# Designing a Minibinder Against the Signal Recognition Particle 9 kDa Protein

The target is the signal recognition particle 9 kDa protein from Naegleria, part of the machinery that helps deliver newly made proteins to membranes. Every structure and every binding effect described here is computed; nothing has been measured in the laboratory.

Target sequence: MSATTTKNNNTYKCQSMDEFISKTEALFNQFPNDTRYVMKFSNKKGKMSLKTTNDTYVVKYCTDQASDLQHLEKLNNFVMTVTTSKSKLLENY

Starting design, a 65-residue minibinder: MSVEEEIEELKKMAKEEGLSIARMKEITRRMLRMIEEHDVNVYLELRRDPEYGGTKIPLDIELDN

Structure prediction before any mutation:
């Protein structure tokens, strides 16, 4: 049984929304075809959980701070742009 | 329109094929407004659609009692 020796995984638990946004941008820029972003909001728990992953690297941020919600629209818009925009010059807006 | 009807409309819109960026932004903005105004649980996923090169936007919204 080796579960107690070390935690050797590619999961990074962010300490702030700004850190999560920065690492999400990096992951999408490096692995655009393999990266997905997940947002979960639980009303009963008052918590928001964010994950960006390409199944090898995982970036997570969990928060109960309402002030973090202010950044979600911009973050979601960025992700939608990068997941669509590899053809953006060809689509021309 | 009731909250339940808006939830079903947003879920139906999120399943449309070939969503434009503008339409996806409307869906997600309305989703965030639901979080602010109502007792909902939300799951949102954003990823590239391998068939079309656009964005897939799995969305689930559930009204909390």
């Amino acid at each position: 049984m080796s579960a107690t020796t070390t935690k050797n995984n590619n999961t990074y638990k962010c300490q702030s929304m700004d850190e999560f946004i920065s690492k999400t941008e990096a992951l999408f820029n490096q692995f655009p075809n393999d990266t997905r972003y997940v947002m979960k909001f639980s009303n009963k728990k008052g918590k928001m959980s964010l994950k960006t992953t390409n199944d090898t690297y995982v970036v997570k941020y969990c928060t109960d701070q309402a002030s973090d919600l202010q950044h979600l629209e911009k973050l979601n818009n960025f992700v939608m742009t990068v997941t669509t925009s590899k053809s953006k010059l060809l689509e021309n807006y | 329109m009731s909250v339940e009807e808006e939830i079903e409309e947003l879920k139906k819109m999120a399943k449309e094929e070939g969503l434009s960026i503008a339409r996806m932004k409307e869906i997600t903005r309305r989703m965030l407004r639901m979080i602010e105004e109502h007792d909902v649980n939300v799951y949102l996923e954003l990823r590239r659609d391998p068939e079309y090169g656009g964005t897939k936007i799995p969305l689930d919204i559930e009204l909390d009692n």

## How the starting design sits

The binder lays its second helix and its first strand across a target surface made of a strand, a helix and nearby loops. Along the helix, Ile21, Met24, Thr28, Met31, Leu32 and Ile35 face the target. Met24 and Thr28 touch the target's Met80, Met31 touches its Met39, and Leu32 rests against its Leu72 and Glu73.

The binder's first strand pairs with the target's strand: Val42, Leu44 and Leu46 form backbone hydrogen bonds with the target's Phe41, Met39 and Tyr37. Further along, binder Arg48 and Thr55 make polar contacts around the target's Asn33 and Thr83. Each round below tests mutations on the current lead, which at first is this design.

## Round 1: M31A and N41Q

What happens when Met31, on the binder's helix 2, is cut back to Ala while Asn41, at the start of strand 1, is lengthened to Gln?

Result: predicted binding is weaker, and the starting design remains the current lead. Met31 had touched the target's Met39, but Ala31 has no steady contact. Asn41's side chain had bonded to the backbone of the target's Asn43; Gln41 rests on Ser42 instead. A likely reason is lost greasy surface at 31, though the two mutations are not separated.

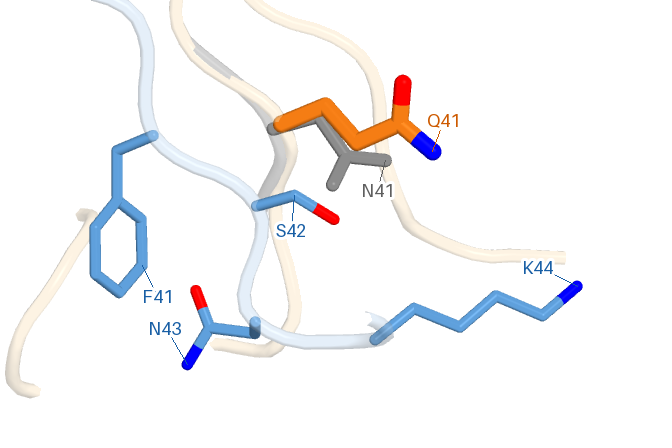
N41Q with the target's Phe41, Ser42, Asn43 and Lys44; the old side chain is gray, the new one orange and the target's residues blue. In every panel, a dashed line is a polar contact in that particular model; a bond that most other predictions lack is treated as absent in the text.

## Round 2: M31W and V42T

Can helix 2 carry a bulky aromatic Trp at position 31 while Val42, mid-strand, becomes the more polar Thr?

Result: the pair is predicted to destabilize the complex by a large margin, so the lead stays as it was. Before the change, Met31 and Val42 both touched the target's Met39, and Val42 also paired with Phe41 through the backbone. The model gives no trustworthy placement for the variant, so its new contacts can't be read. Trp's size may be part of the problem, but the blame can't be divided.

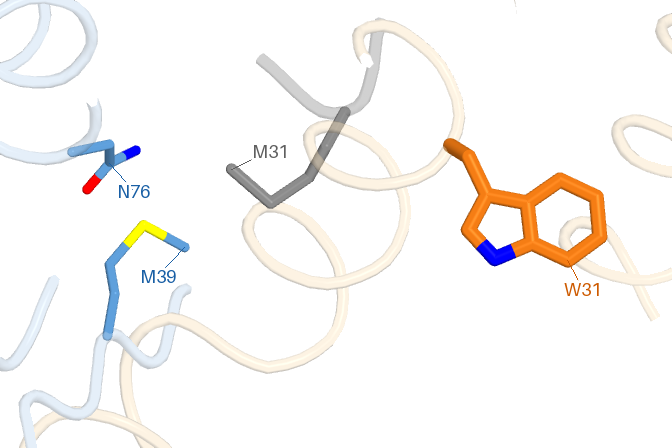
M31W laid onto the earlier design's pose, with the target's Met39 and Asn76.

## Round 3: L44M

Leu44 sits in the middle of strand 1. Does the longer, more flexible Met serve as well there?

Result: the modelled interaction gets weaker, and the mutation is not kept. Met44 holds the backbone pairing with the target's Met39 and even adds side-chain contact with it. Meanwhile, the neighbouring binder residue Leu46 loses its touch on the target's Asn76. That is a thin clue, and the contacts do not fully explain the drop.

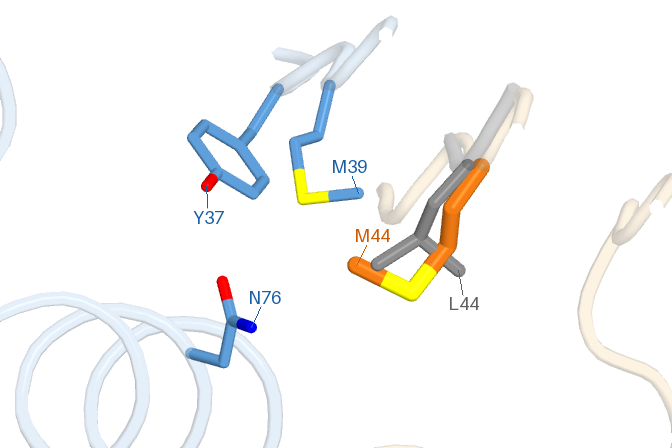
L44M with the target's Tyr37, Met39 and Asn76.

## Round 4: D39Y and L44V

What if the loop residue Asp39 becomes a large aromatic Tyr, and Leu44 is trimmed to Val?

Result: predicted binding is much weaker, and the lead is unchanged. Tyr39 still touches the target's Asn43, as Asp39 did, and Val44 keeps its backbone pairing with Met39 while gaining side-chain contact. On the helix, binder Thr28 moves off the target's Met80 towards Glu73 and Asn76. These contacts don't account for so large a loss, nor do they show which mutation matters more.

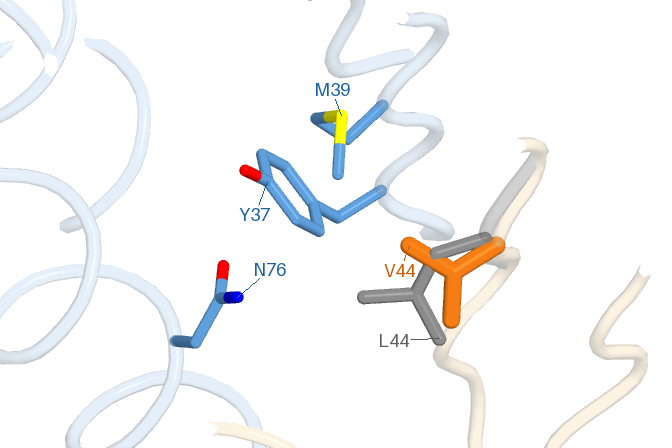
L44V with the target's Tyr37, Met39 and Asn76.

## Round 5: L32E

Leu32 lies on helix 2. Could an acidic Glu take its place?

Result: the mutation is predicted to destabilize the complex, and Leu32 stays. Leu32 had rested on the target's Leu72 and Glu73. Glu32 gains a hydrogen bond to the target's Asn76, yet it also sits close to Glu73, which carries the same negative charge. Repulsion between the two, along with the lost greasy contact, probably outweighs the new bond.

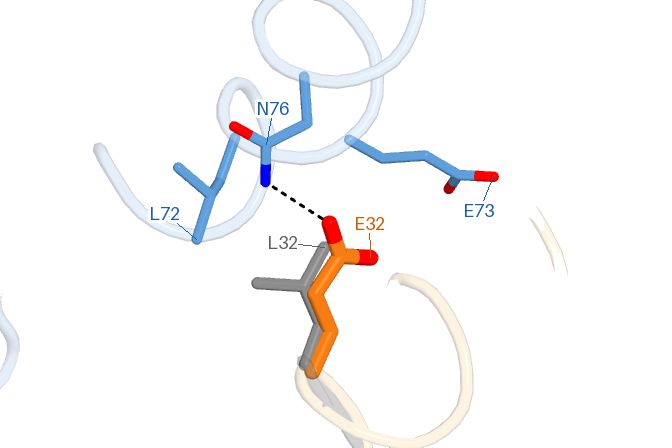
L32E with the target's Leu72, Glu73 and Asn76.

## Round 6: I35A and R48L

How does the binder fare with a smaller Ala at position 35, near the end of helix 2, and a greasy Leu replacing the charged Arg48 on strand 1?

Result: predicted binding is weaker, and neither mutation is carried forward. Ala35 still touches the target's Phe41 and also meets Ser42. At 48 the change is starker: Arg48 had bonded to the target's Asn33 and to the backbone of Val82, while Leu48 only touches Thr83. The binder also shifts in its pose. Loss of Arg48's polar bonds is a plausible cause, but the pair was tested together.

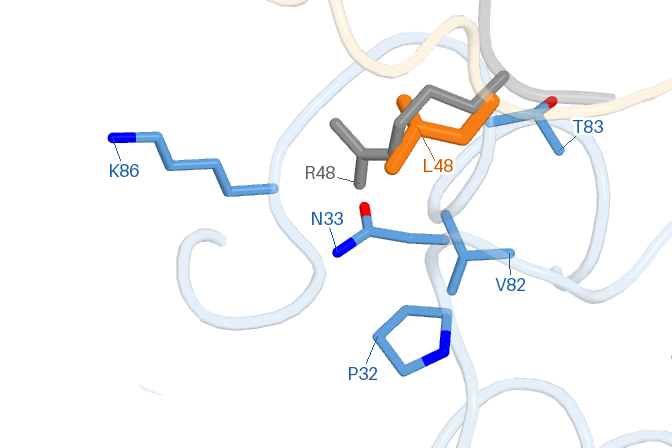
R48L with the target's Pro32, Asn33, Val82, Thr83 and Lys86.

## Round 7: R29Q and R48K

If Arg29 on helix 2 becomes neutral Gln, and Arg48 becomes Lys, which keeps the positive charge, does the interface hold?

Result: the modelled interaction gets weaker, and the lead stands. Gln29 gains a hydrogen bond to the target's Glu73, which Arg29 hardly reached. Lys48, however, gives up the contacts with Asn33, Thr83, Lys86 and the backbone of Val82, bonding instead to the backbone of Ser85. Perhaps charge alone cannot replace Arg's larger bonding group, although R29Q may contribute too.

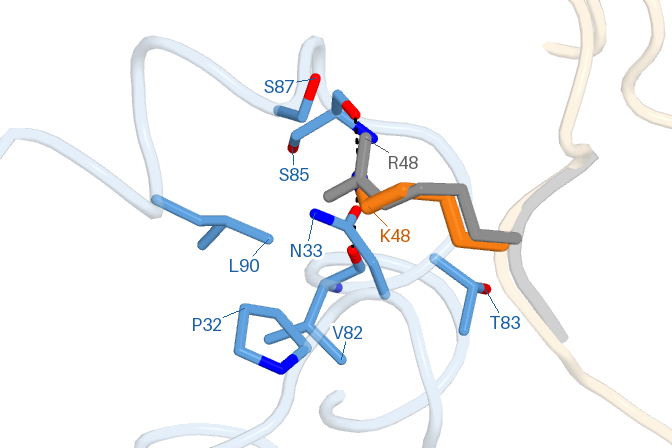
R48K with the target's Pro32, Asn33, Val82, Thr83, Ser85, Ser87 and Leu90.

## Round 8: I21L and T28N

What do two mutations on helix 2 do together: Ile21 to the similarly greasy Leu, and Thr28 to the polar Asn?

Result: predicted binding is stronger, and both mutations enter the current lead. Leu21 moves from the target's Thr84 to Met80 and Thr81. Thr28 had only touched Met80; Asn28 keeps that contact and adds hydrogen bonds to the target's Asn76, Asn77 and the backbone of Glu73. Asn's amide suits such polar surroundings, which may explain the gain, but the share due to each mutation is unknown.

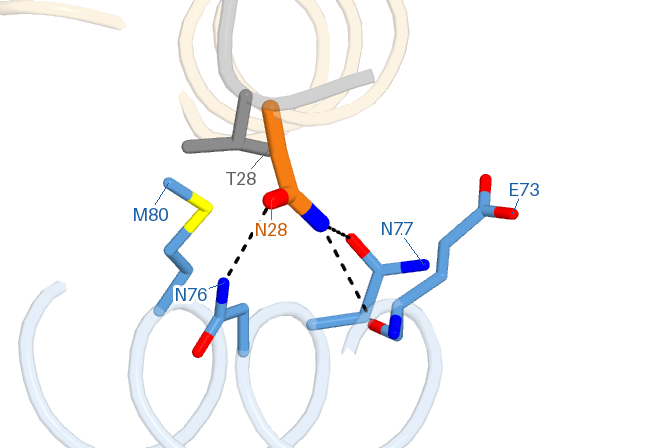
T28N with the target's Glu73, Asn76, Asn77 and Met80.

## Round 9: V42A

Val42 sits mid-strand. Is the much smaller Ala enough there?

Result: the mutation is predicted to destabilize the complex severely, so Val42 is retained. Val42 had touched the target's Met39 and paired with Phe41 through the backbone; Ala42 keeps no steady contact. The pose shifts as well, and binder Asn28 loses its bonds to Asn77 and the backbone of Glu73. Ala is probably too small to hold this spot.

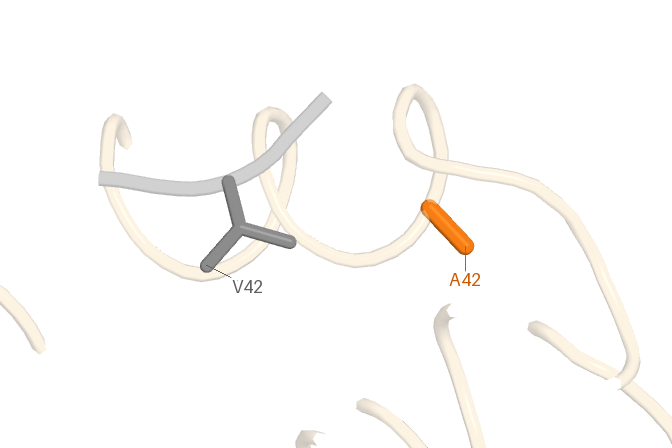
V42A, with the old binder laid onto the new pose.

## Round 10: T55N

Thr55 is on strand 2. Does Asn, also polar but larger, do the same job?

Result: predicted binding is essentially unchanged, and the mutation is not adopted. This is surprising, because Thr55 had touched the target's Thr83 and bonded to both its side chain and backbone, whereas Asn55 makes no steady contact. The contacts don't explain the result; these bonds may simply contribute little.

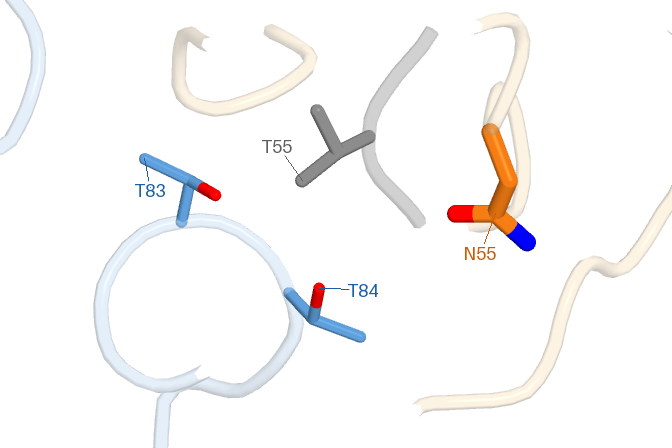
T55N with the target's Thr83 and Thr84.

## Round 11: V40N and E45D

Two strand 1 positions change at once: Val40 to polar Asn, and Glu45 to Asp, which is shorter by one carbon group. What follows?

Result: the modelled interaction gets much weaker, and the lead is untouched. Asn40 gains a backbone pairing with the target's Asn43, and Asp45 still touches Val38. Elsewhere, binder Asp64 loses its bonds to Asn43 and the backbone of Lys44. That loss may matter, but the contacts don't settle which mutation is at fault.

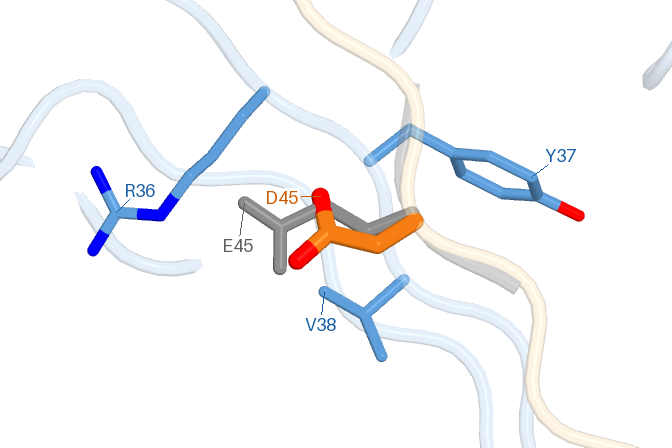
E45D with the target's Arg36, Tyr37 and Val38.

## Round 12: L46I

Leu46 lies on strand 1. What changes with Ile, equally greasy but branched nearer the backbone?

Result: the mutation is predicted to stabilize the complex, and Ile46 joins the current lead. It keeps the backbone pairing with the target's Tyr37 and the contacts with Tyr37, Val79 and Met80, while adding Asn76. Binder Arg48 also gains contact with Thr83 and a bond to its backbone. The altered side-chain shape probably fits this patch better.

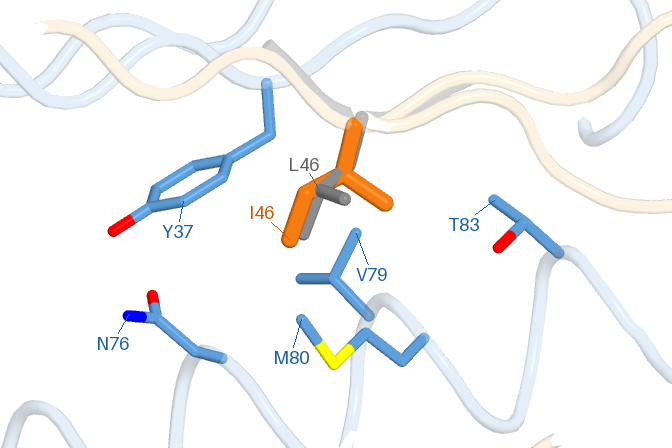
L46I with the target's Tyr37, Asn76, Val79, Met80 and Thr83.

## Round 13: L21V and L44A

Can two greasy residues both be made smaller, Leu21 on helix 2 to Val and Leu44 on strand 1 to Ala?

Result: predicted binding is weaker, and both Leu residues stay. Val21 leaves the target's Met80 and Thr81 for Thr84. Ala44 preserves the backbone pairing with Met39 but loses the side-chain contact. Reduced greasy contact is the likely reason, with the two contributions unresolved.

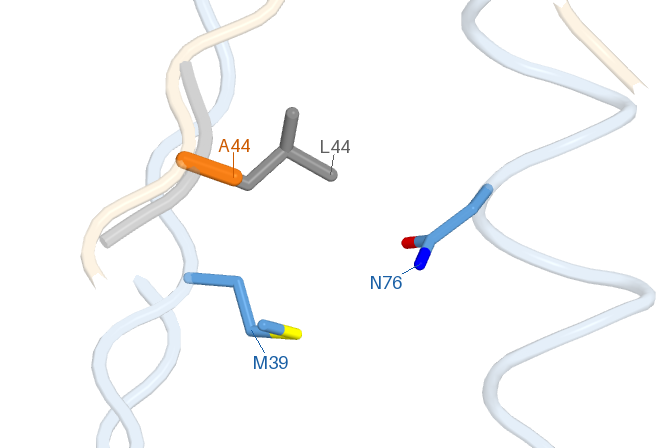
L44A with the target's Met39 and Asn76.

## Round 14: Y43L and R48H

What if strand 1 swaps aromatic Tyr43 for Leu, and Arg48 for the smaller His?

Result: there is no real change in predicted binding, and the lead is kept. Leu43 still touches the target's Lys40 but not Val38. His48 loses the bonds to Asn33 and the backbone of Val82, yet keeps one to the backbone of Thr83 and still touches both Asn33 and Thr83. Those surviving contacts may be sufficient, or the two mutations may offset each other.

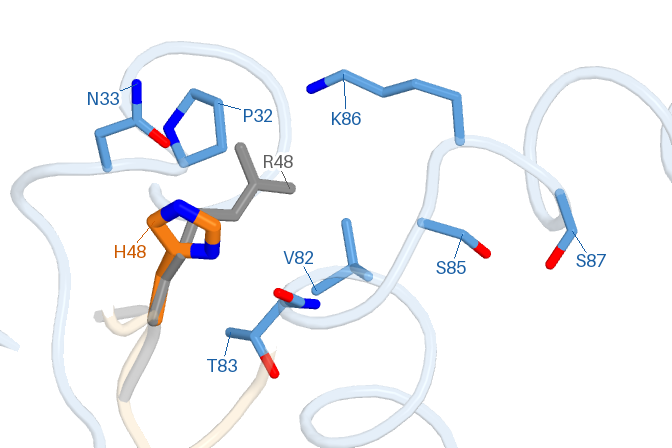
R48H with the target's Pro32, Asn33, Val82, Thr83, Ser85, Lys86 and Ser87.

## Round 15: V42Y

Position 42 again: how does a large aromatic Tyr behave in place of Val?

Result: predicted binding is far weaker, and Val42 remains. Tyr42 retains the backbone pairing with the target's Phe41 but loses the contact with Met39. Binder Asn41 also drops its bond to the backbone of Lys44. Tyr is probably too bulky for the space that Val fills.

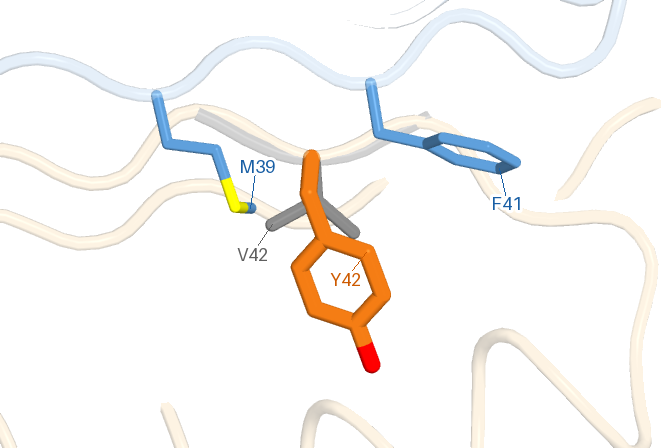
V42Y with the target's Met39 and Phe41.

## Round 16: E45Q

Does Glu45, on strand 1, need its negative charge, or will neutral Gln of nearly the same size do?

Result: predicted binding stays level, and Glu45 is kept. Both side chains touch the target's Val38. The negative charge itself seems to matter little here.

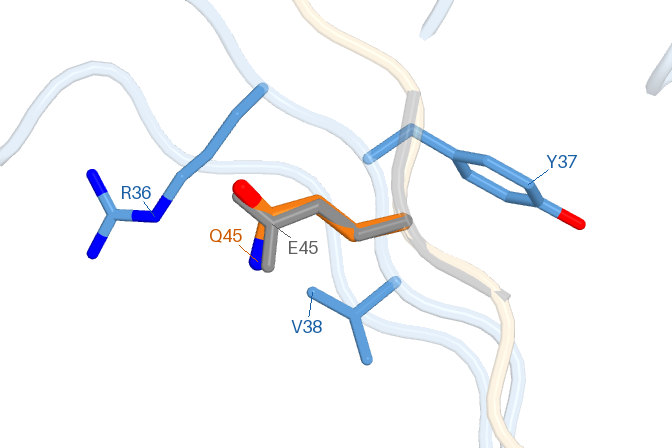
E45Q with the target's Arg36, Tyr37 and Val38.

## Round 17: L44I and E45R

What becomes of the strand when Leu44 changes to Ile and, next door, acidic Glu45 to basic Arg?

Result: the pair is predicted to destabilize the complex strongly, and it is not carried forward. Ile44 and Arg45 keep the direct contacts of their predecessors, with Met39 and Val38 respectively. Nearby, though, binder Ile46 loses Asn76, and Asn41 and Arg48 each lose a bond to the target's backbone. A positive charge near the target's Arg36 may be unwelcome, but L44I could share the blame.

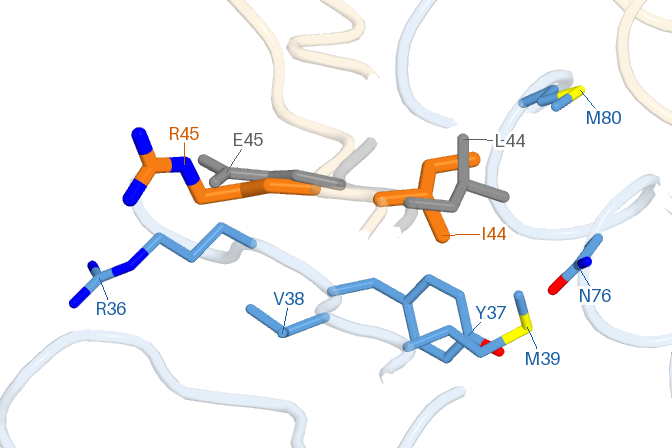
L44I and E45R with the target's Arg36, Tyr37, Val38, Met39, Asn76 and Met80.

## The final design

The best design is the lead from round 12, the starting design plus I21L, T28N and L46I. Its predicted binding is far stronger than the starting design's, and its modelled interface is confident.

Final design: MSVEEEIEELKKMAKEEGLSLARMKEINRRMLRMIEEHDVNVYLEIRRDPEYGGTKIPLDIELDN

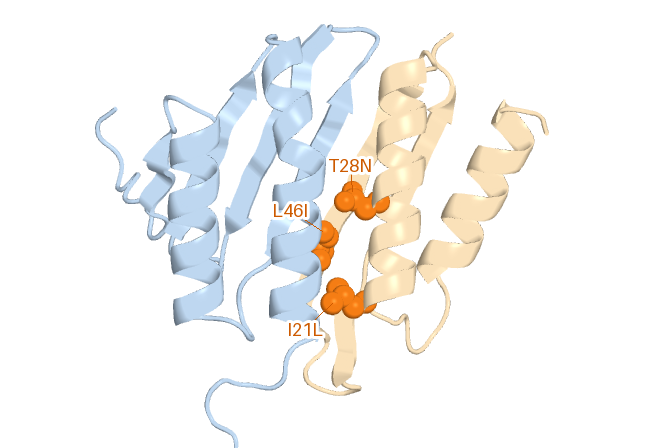
The whole final complex, with the target pale blue, the binder pale orange and the side chains that differ from the start shown as orange spheres.

## What this target wants from a binder

The predictions favor a strand that pairs with the target's Tyr37 to Phe41 stretch, backed by a helix over its Glu73 to Met80 region. Position 42 is the clearest demand: it wants a mid-sized greasy Val, since Ala and Tyr each fail badly alone. Position 46 favors Ile over Leu. Leu44 is best left alone: Met is worse by itself, and Val, Ala and Ile all appear in losing pairs.

On the helix, position 32 calls for a greasy residue, and an acidic one beside the target's Glu73 is best avoided. Asn28 offers polar bonds near Asn76 and Asn77, and Leu21 reaches Met80, but their benefit is established only as a pair. Met31 also seems worth keeping, though both of its replacements were tested alongside other mutations.

Near Asn33 and Thr83, Arg48 makes the richest set of bonds. Leu and Lys appear there in weaker pairs, while His appears in a pair that holds level, so Arg is a sensible choice rather than a proven need. Position 45 accepts Glu or Gln; Asp and Arg occur only in pairs that lose heavily. Position 55 tolerates Asn, a reminder that a visible hydrogen bond does not always carry much predicted binding.